# A Nanobody Against a KEOPS Complex Subunit

A phenylalanine on a beta strand, beside a helix lined with leucines and valines, was the landmark of our site. The target was a KEOPS complex subunit from Methanothrix, and the binder a 125-residue nanobody. Every structure and every effect on binding was computed, not measured.

Target: MIYVKLIFSGSDVQEISKALEPDNLPSMNVSVQDDELIIELRAERIGTVLSTVDDLLMNIKVAEEAIGSSEV

Starting binder: QVQLQESGGGLVQAGGSLRLSCTTSGFTLTTYGLSWFRQAPGEEREFVGAIVSSRGRTDYADSVEGRFTISRDNAKNTFYLQMNSLKTEDTAVYYCARAREKFLVSTLPAYGDVWGQGTQVTVSS

Computed backbone of the complex, before any changes:
């Protein structure tokens, strides 16, 4: 079992977290604390971890772009 | 060009303290996550701890929590690993790394973008 933690900082992490919710996997724990988005996940193989994290990073970038074009 | 360089390693007795430095150049220190990893002979690189970008929050591996402290000096483009209550199990080459993306931390070495060359820490009993 491989355990991974990611921490992102930024003023829009709450909105990013909400944008990610439809795509969150059952093996992921996503939380926001202050201006930090904390993501924990586990898998049995390193290849699964790497593909999941790469997809997650792409989804975060898409969410940041969508939020940046909004005046909310 | 982005560069990181570790210093401060050496030989220390168990129970002692040591402070490592990681001097950085070529990027804005507060916009990237900065991490310490370590590697003992025959093992893979292990996450030690990290400092969050602009806020300065720190996160540590369970094995070092309470004994190691990370800090940052933005004016000097340097971040530090203060190691207290050292154990023989802490013997390793210590590496500093910058995250691949403008986000703080992954506990996986695969998401480190730029690495220092490492500094040896040896804890004798």
């Amino acid at each position: 079992m491989i355990y991974v933690k990611l921490i992102f900082s930024g003023s829009d992490v709450q909105e990013i977290s909400k944008a990610l919710e439809p795509d969150n996997l059952p093996s992921m724990n996503v939380s926001v604390q202050d201006d930090e988005l904390i993501i924990e996940l586990r898998a049995e193989r390193i290849g699964t971890v790497l593909s999941t994290v790469d997809d997650l990073l792409m989804n975060i970038k898409v969410a940041e772009e969508a939020i940046g074009s909004s005046e909310v | 060009q982005v560069q990181l360089q570790e210093s401060g390693g050496g030989l220390v007795q168990a129970g002692g303290s040591l402070r490592l430095s990681c001097t950085t150049s070529g990027f804005t220190l507060t916009t990237y996550g900065l991490s310490w990893f370590r590697q003992a002979p025959g093992e893979e690189r292990e996450f030690v701890g990290a400092i969050v970008s602009s806020r300065g929050r720190t996160d540590y591996a369970d094995s070092v929590e309470g004994r190691f402290t990370i800090s940052r000096d933005n004016a000097k483009n340097t971040f530090y690993l203060q190691m207290n209550s050292l154990k023989t199990e802490d013997t390793a080459v210590y590496y500093c790394a910058r995250a691949r993306e403008k986000f703080l931390v992954s506990t996986l070495p695969a998401y480190g973008d730029v690495w220092g060359q490492g500094t040896q820490v040896t804890v004798s009993s």

Numbering ran sequentially along each chain, following no antibody scheme. Each mutant was made from the running best and compared with it, and only improvements were carried forward.

## 1. Position 106

We began in the binder's CDR3 loop with valine in place of Ser106, which had only grazed the target's Val4, Lys5 and Leu6. The mutation was predicted to favor binding and was kept. Valine packed against target Leu6 and Val53, probably suiting this nonpolar patch between strand and helix better than a hydroxyl had.

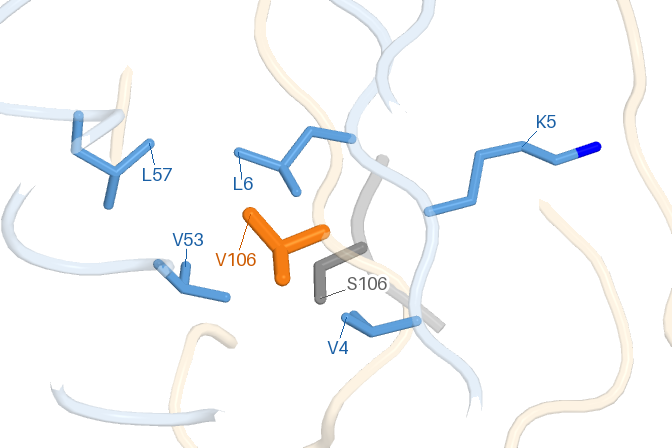
Valine (orange) in place of Ser106 (gray), with target residues including Leu6 and Val53 (blue). Only one of the repeated predictions is pictured each time, with dashes for its possible hydrogen bonds; the text follows the consensus of the predictions, so the two can differ.

## 2. Positions 103 and 104

Next came asparagine in place of Phe103, whose backbone hydrogen-bonded to target Ser9, and valine in place of Leu104, which lay against target Phe8 and Leu57. The binder was expected to bind far more avidly, and both mutations stayed. Asparagine preserved the backbone bond, while valine added target Leu6 to the old contacts. The shorter side chain may have seated better, but the credit belonged to the pair.

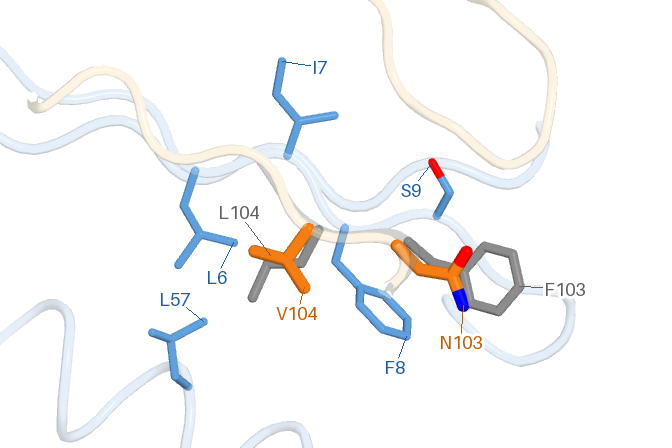
Asparagine and valine in place of Phe103 and Leu104, with target Leu6, Phe8, Ser9 and Leu57.

## 3. Positions 55 and 107

This mutant carried tyrosine in place of Arg55, a CDR2 residue salt-bridged to target Asp35, and tryptophan in place of Thr107, which touched and hydrogen-bonded to target Lys5. Its predicted binding was worse. Tyrosine offered Asp35 only a hydrogen bond; tryptophan reached target Tyr3 and kept the backbone pairing, but lost threonine's additional bond to Lys5. Either polar loss could have outweighed the new packing.

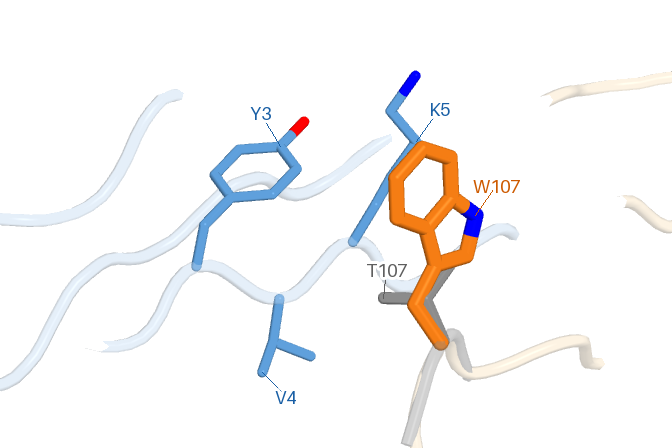
Tryptophan in place of Thr107, with target Tyr3, Val4 and Lys5.

## 4. Position 111

Then came glycine in place of Tyr111, which lay across Leu50, Val53, Asp54 and Leu57 of the target helix, hydrogen-bonding to Asp54 and the Leu50 backbone. Modelled affinity fell below the running best. Glycine made no lasting contact, suggesting that the ring and its hydroxyl had anchored the loop.

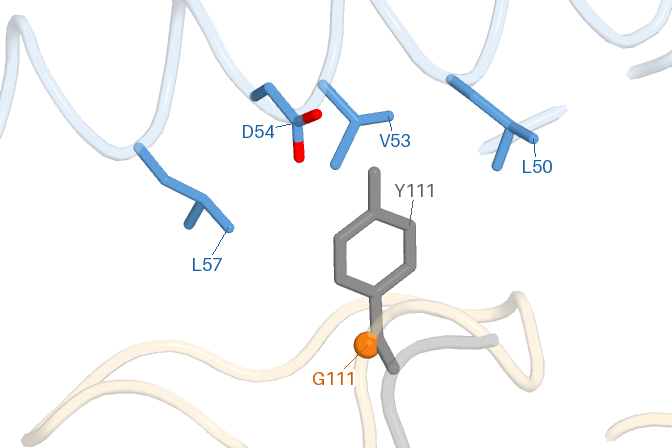
Glycine in place of Tyr111, with target Leu50, Val53, Asp54 and Leu57.

## 5. Position 103

Here we had histidine in place of Asn103, the backbone partner of target Ser9. The predicted association seemed to hold, and asparagine remained. Histidine kept that bond and leaned on target Phe8, apparently for no net gain.

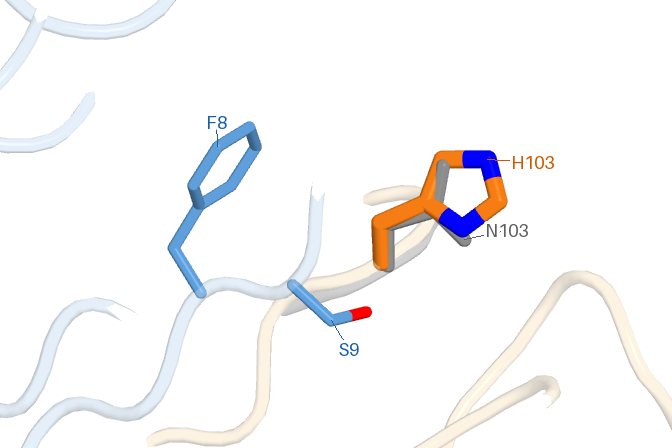
Histidine in place of Asn103, with target Phe8 and Ser9.

## 6. Position 105

The next mutation put tyrosine in place of Val105, whose backbone paired with target Ile7. This binder was computed to bind more weakly than the running best. The pairing survived, but binder Tyr111 lost its packing against target Asp54, so the ring may have unsettled the loop.

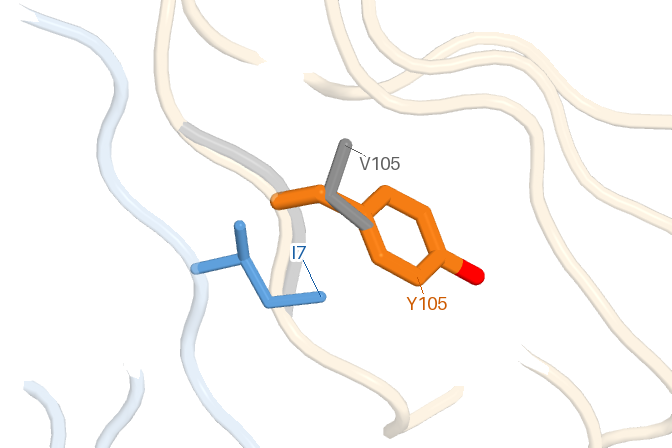
Tyrosine in place of Val105, with target Ile7.

## 7. Position 54

In CDR2, we saw methionine in place of Ser54, which had no consistent target contact. The predicted influence on binding was neutral, so serine stayed. Methionine found no partner either, which probably explained the indifference.

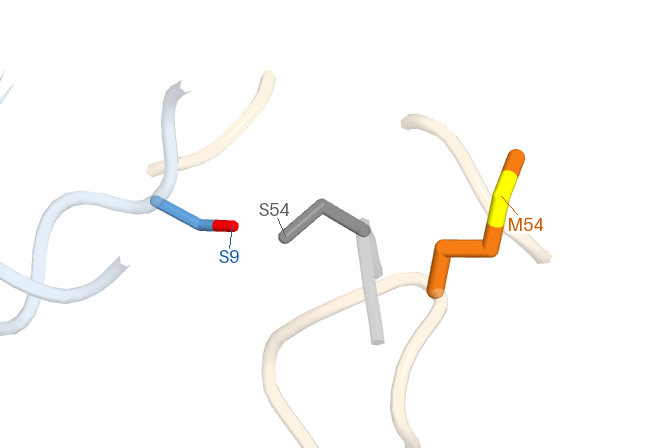
Methionine in place of Ser54, with target Ser9.

## 8. Position 105

Back opposite target Ile7, we had phenylalanine in place of Val105. The binder was expected to bind much as before, and valine stayed. The backbone bond persisted. Some contacts elsewhere lapsed, including binder Arg100's salt bridge to target Asp54, without evident cost.

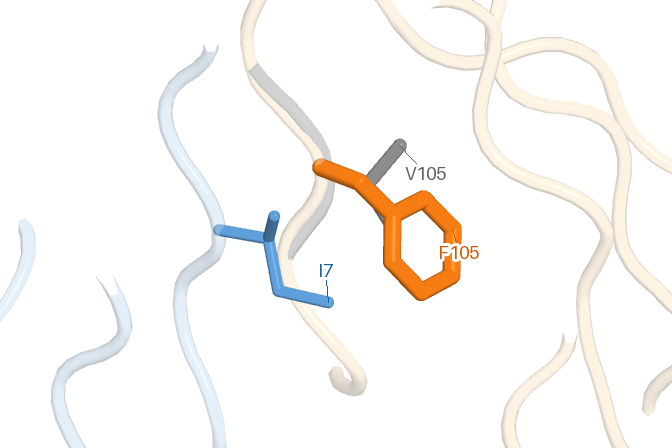
Phenylalanine in place of Val105, with target Ile7.

## 9. Positions 54 and 111

This mutant combined isoleucine in place of Ser54, which lacked a partner, with histidine in place of Tyr111, which spanned the target helix. Predicted binding came out far worse. Isoleucine engaged nothing, while histidine kept target Val53 and a hydrogen bond to Asp54 but lost Leu50 and Leu57. The smaller ring was the likelier cause, though it was not tested alone.

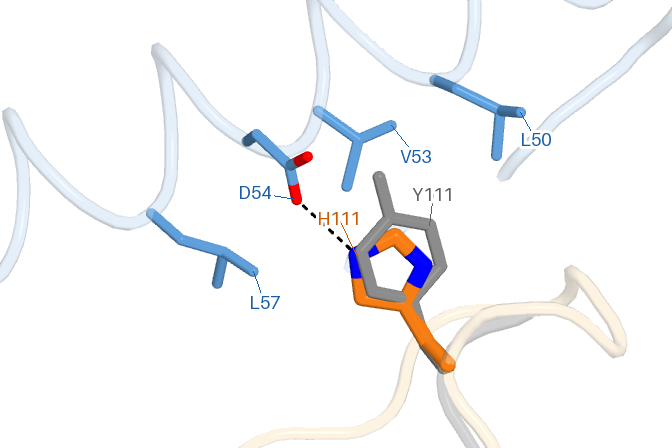
Histidine in place of Tyr111, with target Leu50, Val53, Asp54 and Leu57.

## 10. Position 53

Next was glycine in place of Ser53, which had hydrogen-bonded to target Ser9 at the start but had no stable contact in the running best. Computed affinity improved, and glycine was carried forward. It merely brushed Ser9, so contacts did not explain the gain; perhaps its flexible backbone eased the CDR2 turn.

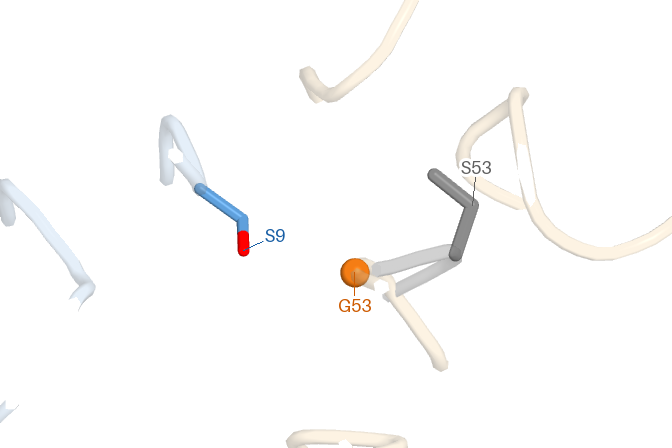
Glycine in place of Ser53, with target Ser9.

## 11. Position 105

We returned to target Ile7's backbone partner, with tryptophan in place of Val105. The modelled association seemed to deteriorate sharply. The backbone bond remained, but binder Val52 lost its contact with Ile7. Possibly the large indole crowded the space where CDR2 met the strand.

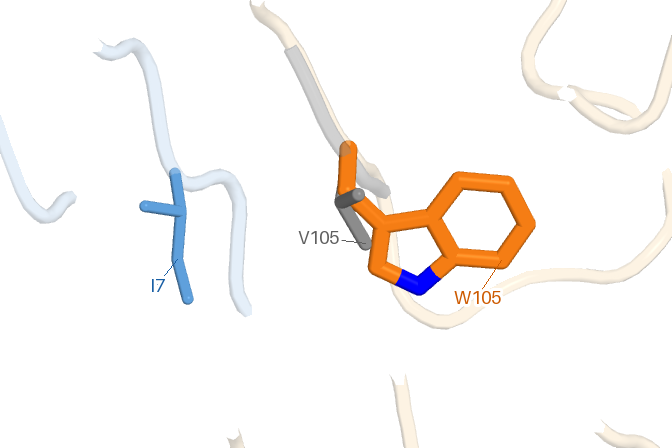
Tryptophan in place of Val105, with target Ile7.

## 12. Positions 53 and 105

Then came lysine in place of Gly53, which skimmed target Ser9, and isoleucine in place of Val105, paired with target Ile7. This binder was predicted to bind more weakly. Isoleucine kept the pairing, lysine found no partner, and binder Val52 again left Ile7. Added bulk at either position might have been responsible.

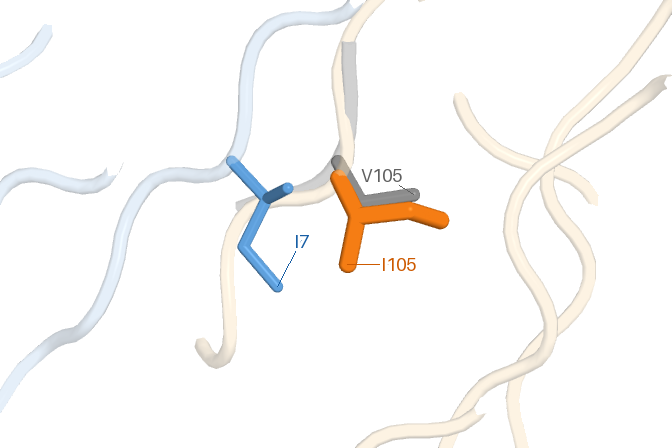
Isoleucine in place of Val105, with target Ile7.

## 13. Positions 55 and 103

Here we had histidine in place of Arg55, salt-bridged to target Asp35, and aspartate in place of Asn103, bonded to target Ser9. Together they were predicted to disfavor binding. That salt bridge vanished, as did binder Arg57's to target Glu36. Aspartate kept the backbone bond and touched target Phe8 and Gly10, but sat near the like-charged Glu64. Both mutations plausibly suited these acidic surroundings poorly.

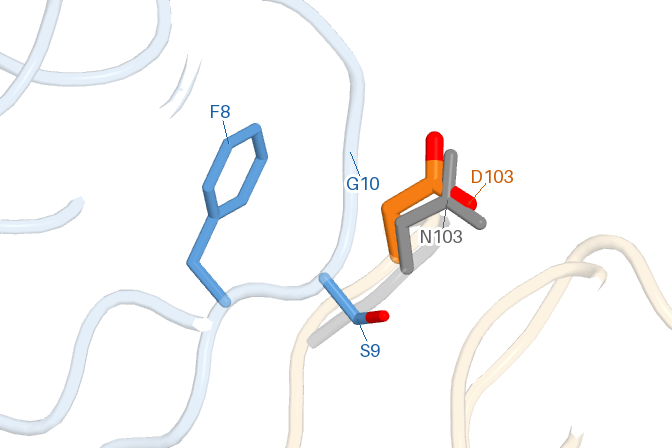
Aspartate in place of Asn103, with target Phe8, Ser9 and Gly10.

## 14. Positions 103 and 104

This mutant had leucine in place of both Asn103, target Ser9's partner, and Val104, nestled against target Leu6, Phe8 and Leu57. It was expected to bind far less avidly. Leu103 kept the backbone bond and met target Gly10, while Leu104 lost Leu6. That echoed the second mutant and hinted that valine fitted better, though again two residues changed together.

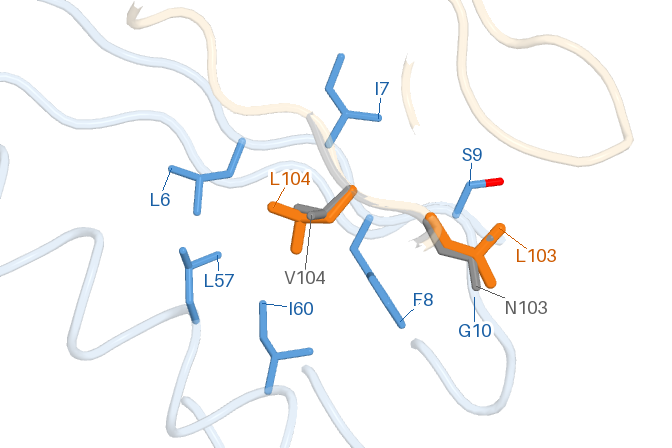
Leucines in place of Asn103 and Val104, with target Leu6, Phe8, Ser9, Gly10 and Leu57.

## 15. Position 103

Phenylalanine in place of Asn103 restored the starting residue opposite target Ser9. Computed binding was worse than for the running best. The backbone bond held and the ring rested on target Phe8, but binder Val52 lost target Ile7. Asparagine thus seemed to contribute in its own right, perhaps because this spot preferred a neutral polar residue.

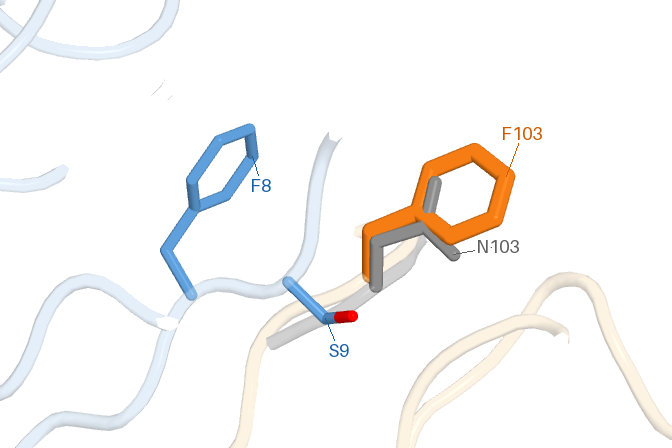
Phenylalanine in place of Asn103, with target Phe8 and Ser9.

## 16. Position 105

Phenylalanine in place of Val105, target Ile7's partner, came up again, now in a binder carrying Gly53. This time predicted affinity diminished. The backbone bond was intact, and the contacts offered no explanation. Tolerance for the ring may have depended on the neighboring loop.

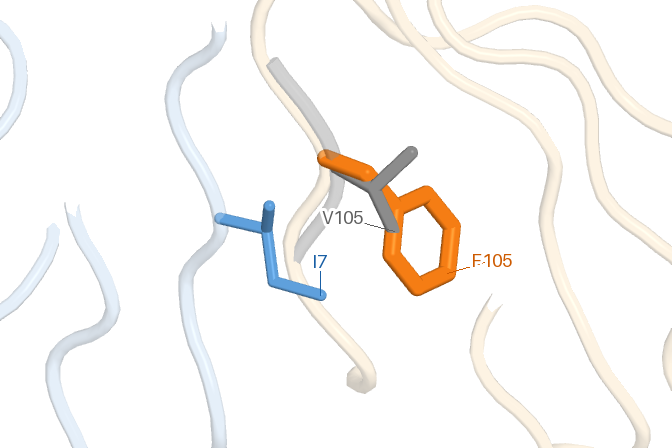
Phenylalanine in place of Val105, with target Ile7.

## 17. Position 111

Next was asparagine in place of Tyr111, which packed and hydrogen-bonded along the target helix. The modelled association seemed to weaken. Asparagine only grazed target Val53 and Leu57 and made neither hydrogen bond. Polarity without tyrosine's reach and surface was apparently not enough.

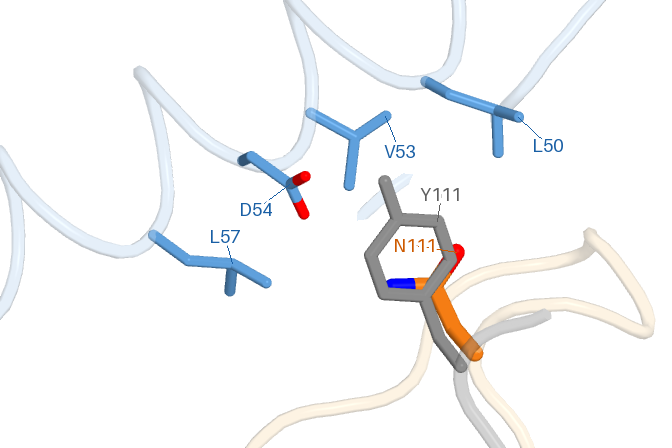
Asparagine in place of Tyr111, with target Leu50, Val53, Asp54 and Leu57.

## 18. Position 53

This mutation put threonine in place of Gly53, which lightly touched target Ser9. The binder was computed to bind more weakly, although threonine packed against Ser9. With serine also behind glycine, room or backbone freedom seemed to matter more here than contact.

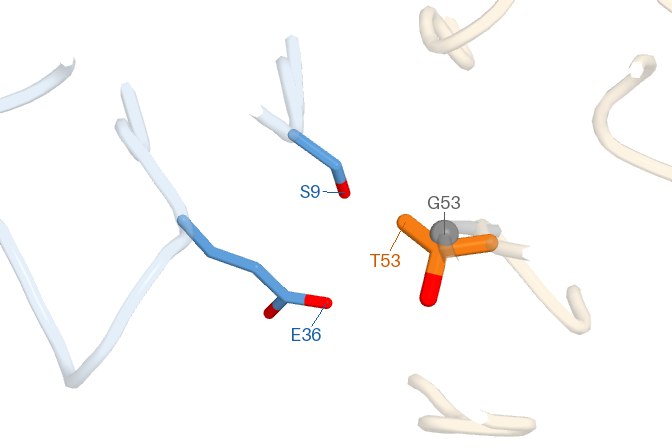
Threonine in place of Gly53, with target Ser9 and Glu36.

## What the predictions favored

The overall best was the tenth mutant, carrying Gly53, Asn103, Val104 and Val106. It was predicted to bind far better than the start, with a confidently modelled interface.

Final binder: QVQLQESGGGLVQAGGSLRLSCTTSGFTLTTYGLSWFRQAPGEEREFVGAIVGSRGRTDYADSVEGRFTISRDNAKNTFYLQMNSLKTEDTAVYYCARAREKNVVVTLPAYGDVWGQGTQVTVSS

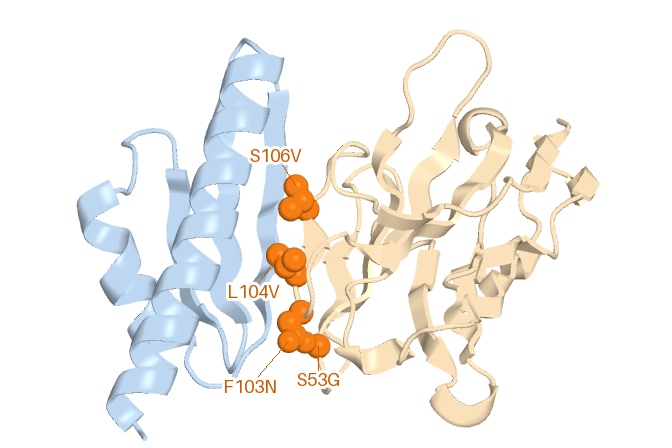
The final complex, with the target pale blue, the binder pale orange and side chains that differ from the start as orange spheres.

So what did this target want? The predictions favored a CDR3 that paired its backbone, at 103, 105 and 107, with the target strand's Ser9, Ile7 and Lys5. Between those bonds, compact valines at 104 and 106 met the nonpolar patch of target Leu6, Phe8, Val53 and Leu57. Binder Tyr111 supplied both packing and hydrogen bonds to the helix. Position 103 did best with asparagine or histidine, 105 with valine, and 53 with glycine.

Around that core, the favored design matched charges, pairing binder Arg55, Arg57, Arg100 and Asp59 with target Asp35, Glu36, Asp54 and Lys5, although none of these was tested alone. The predictions argued against shrinking Tyr111 or placing aromatic rings at 105, above all tryptophan. Less directly, through double mutants, they also argued against leucine at 104, negative charge at 103, and replacing Arg55 or Thr107.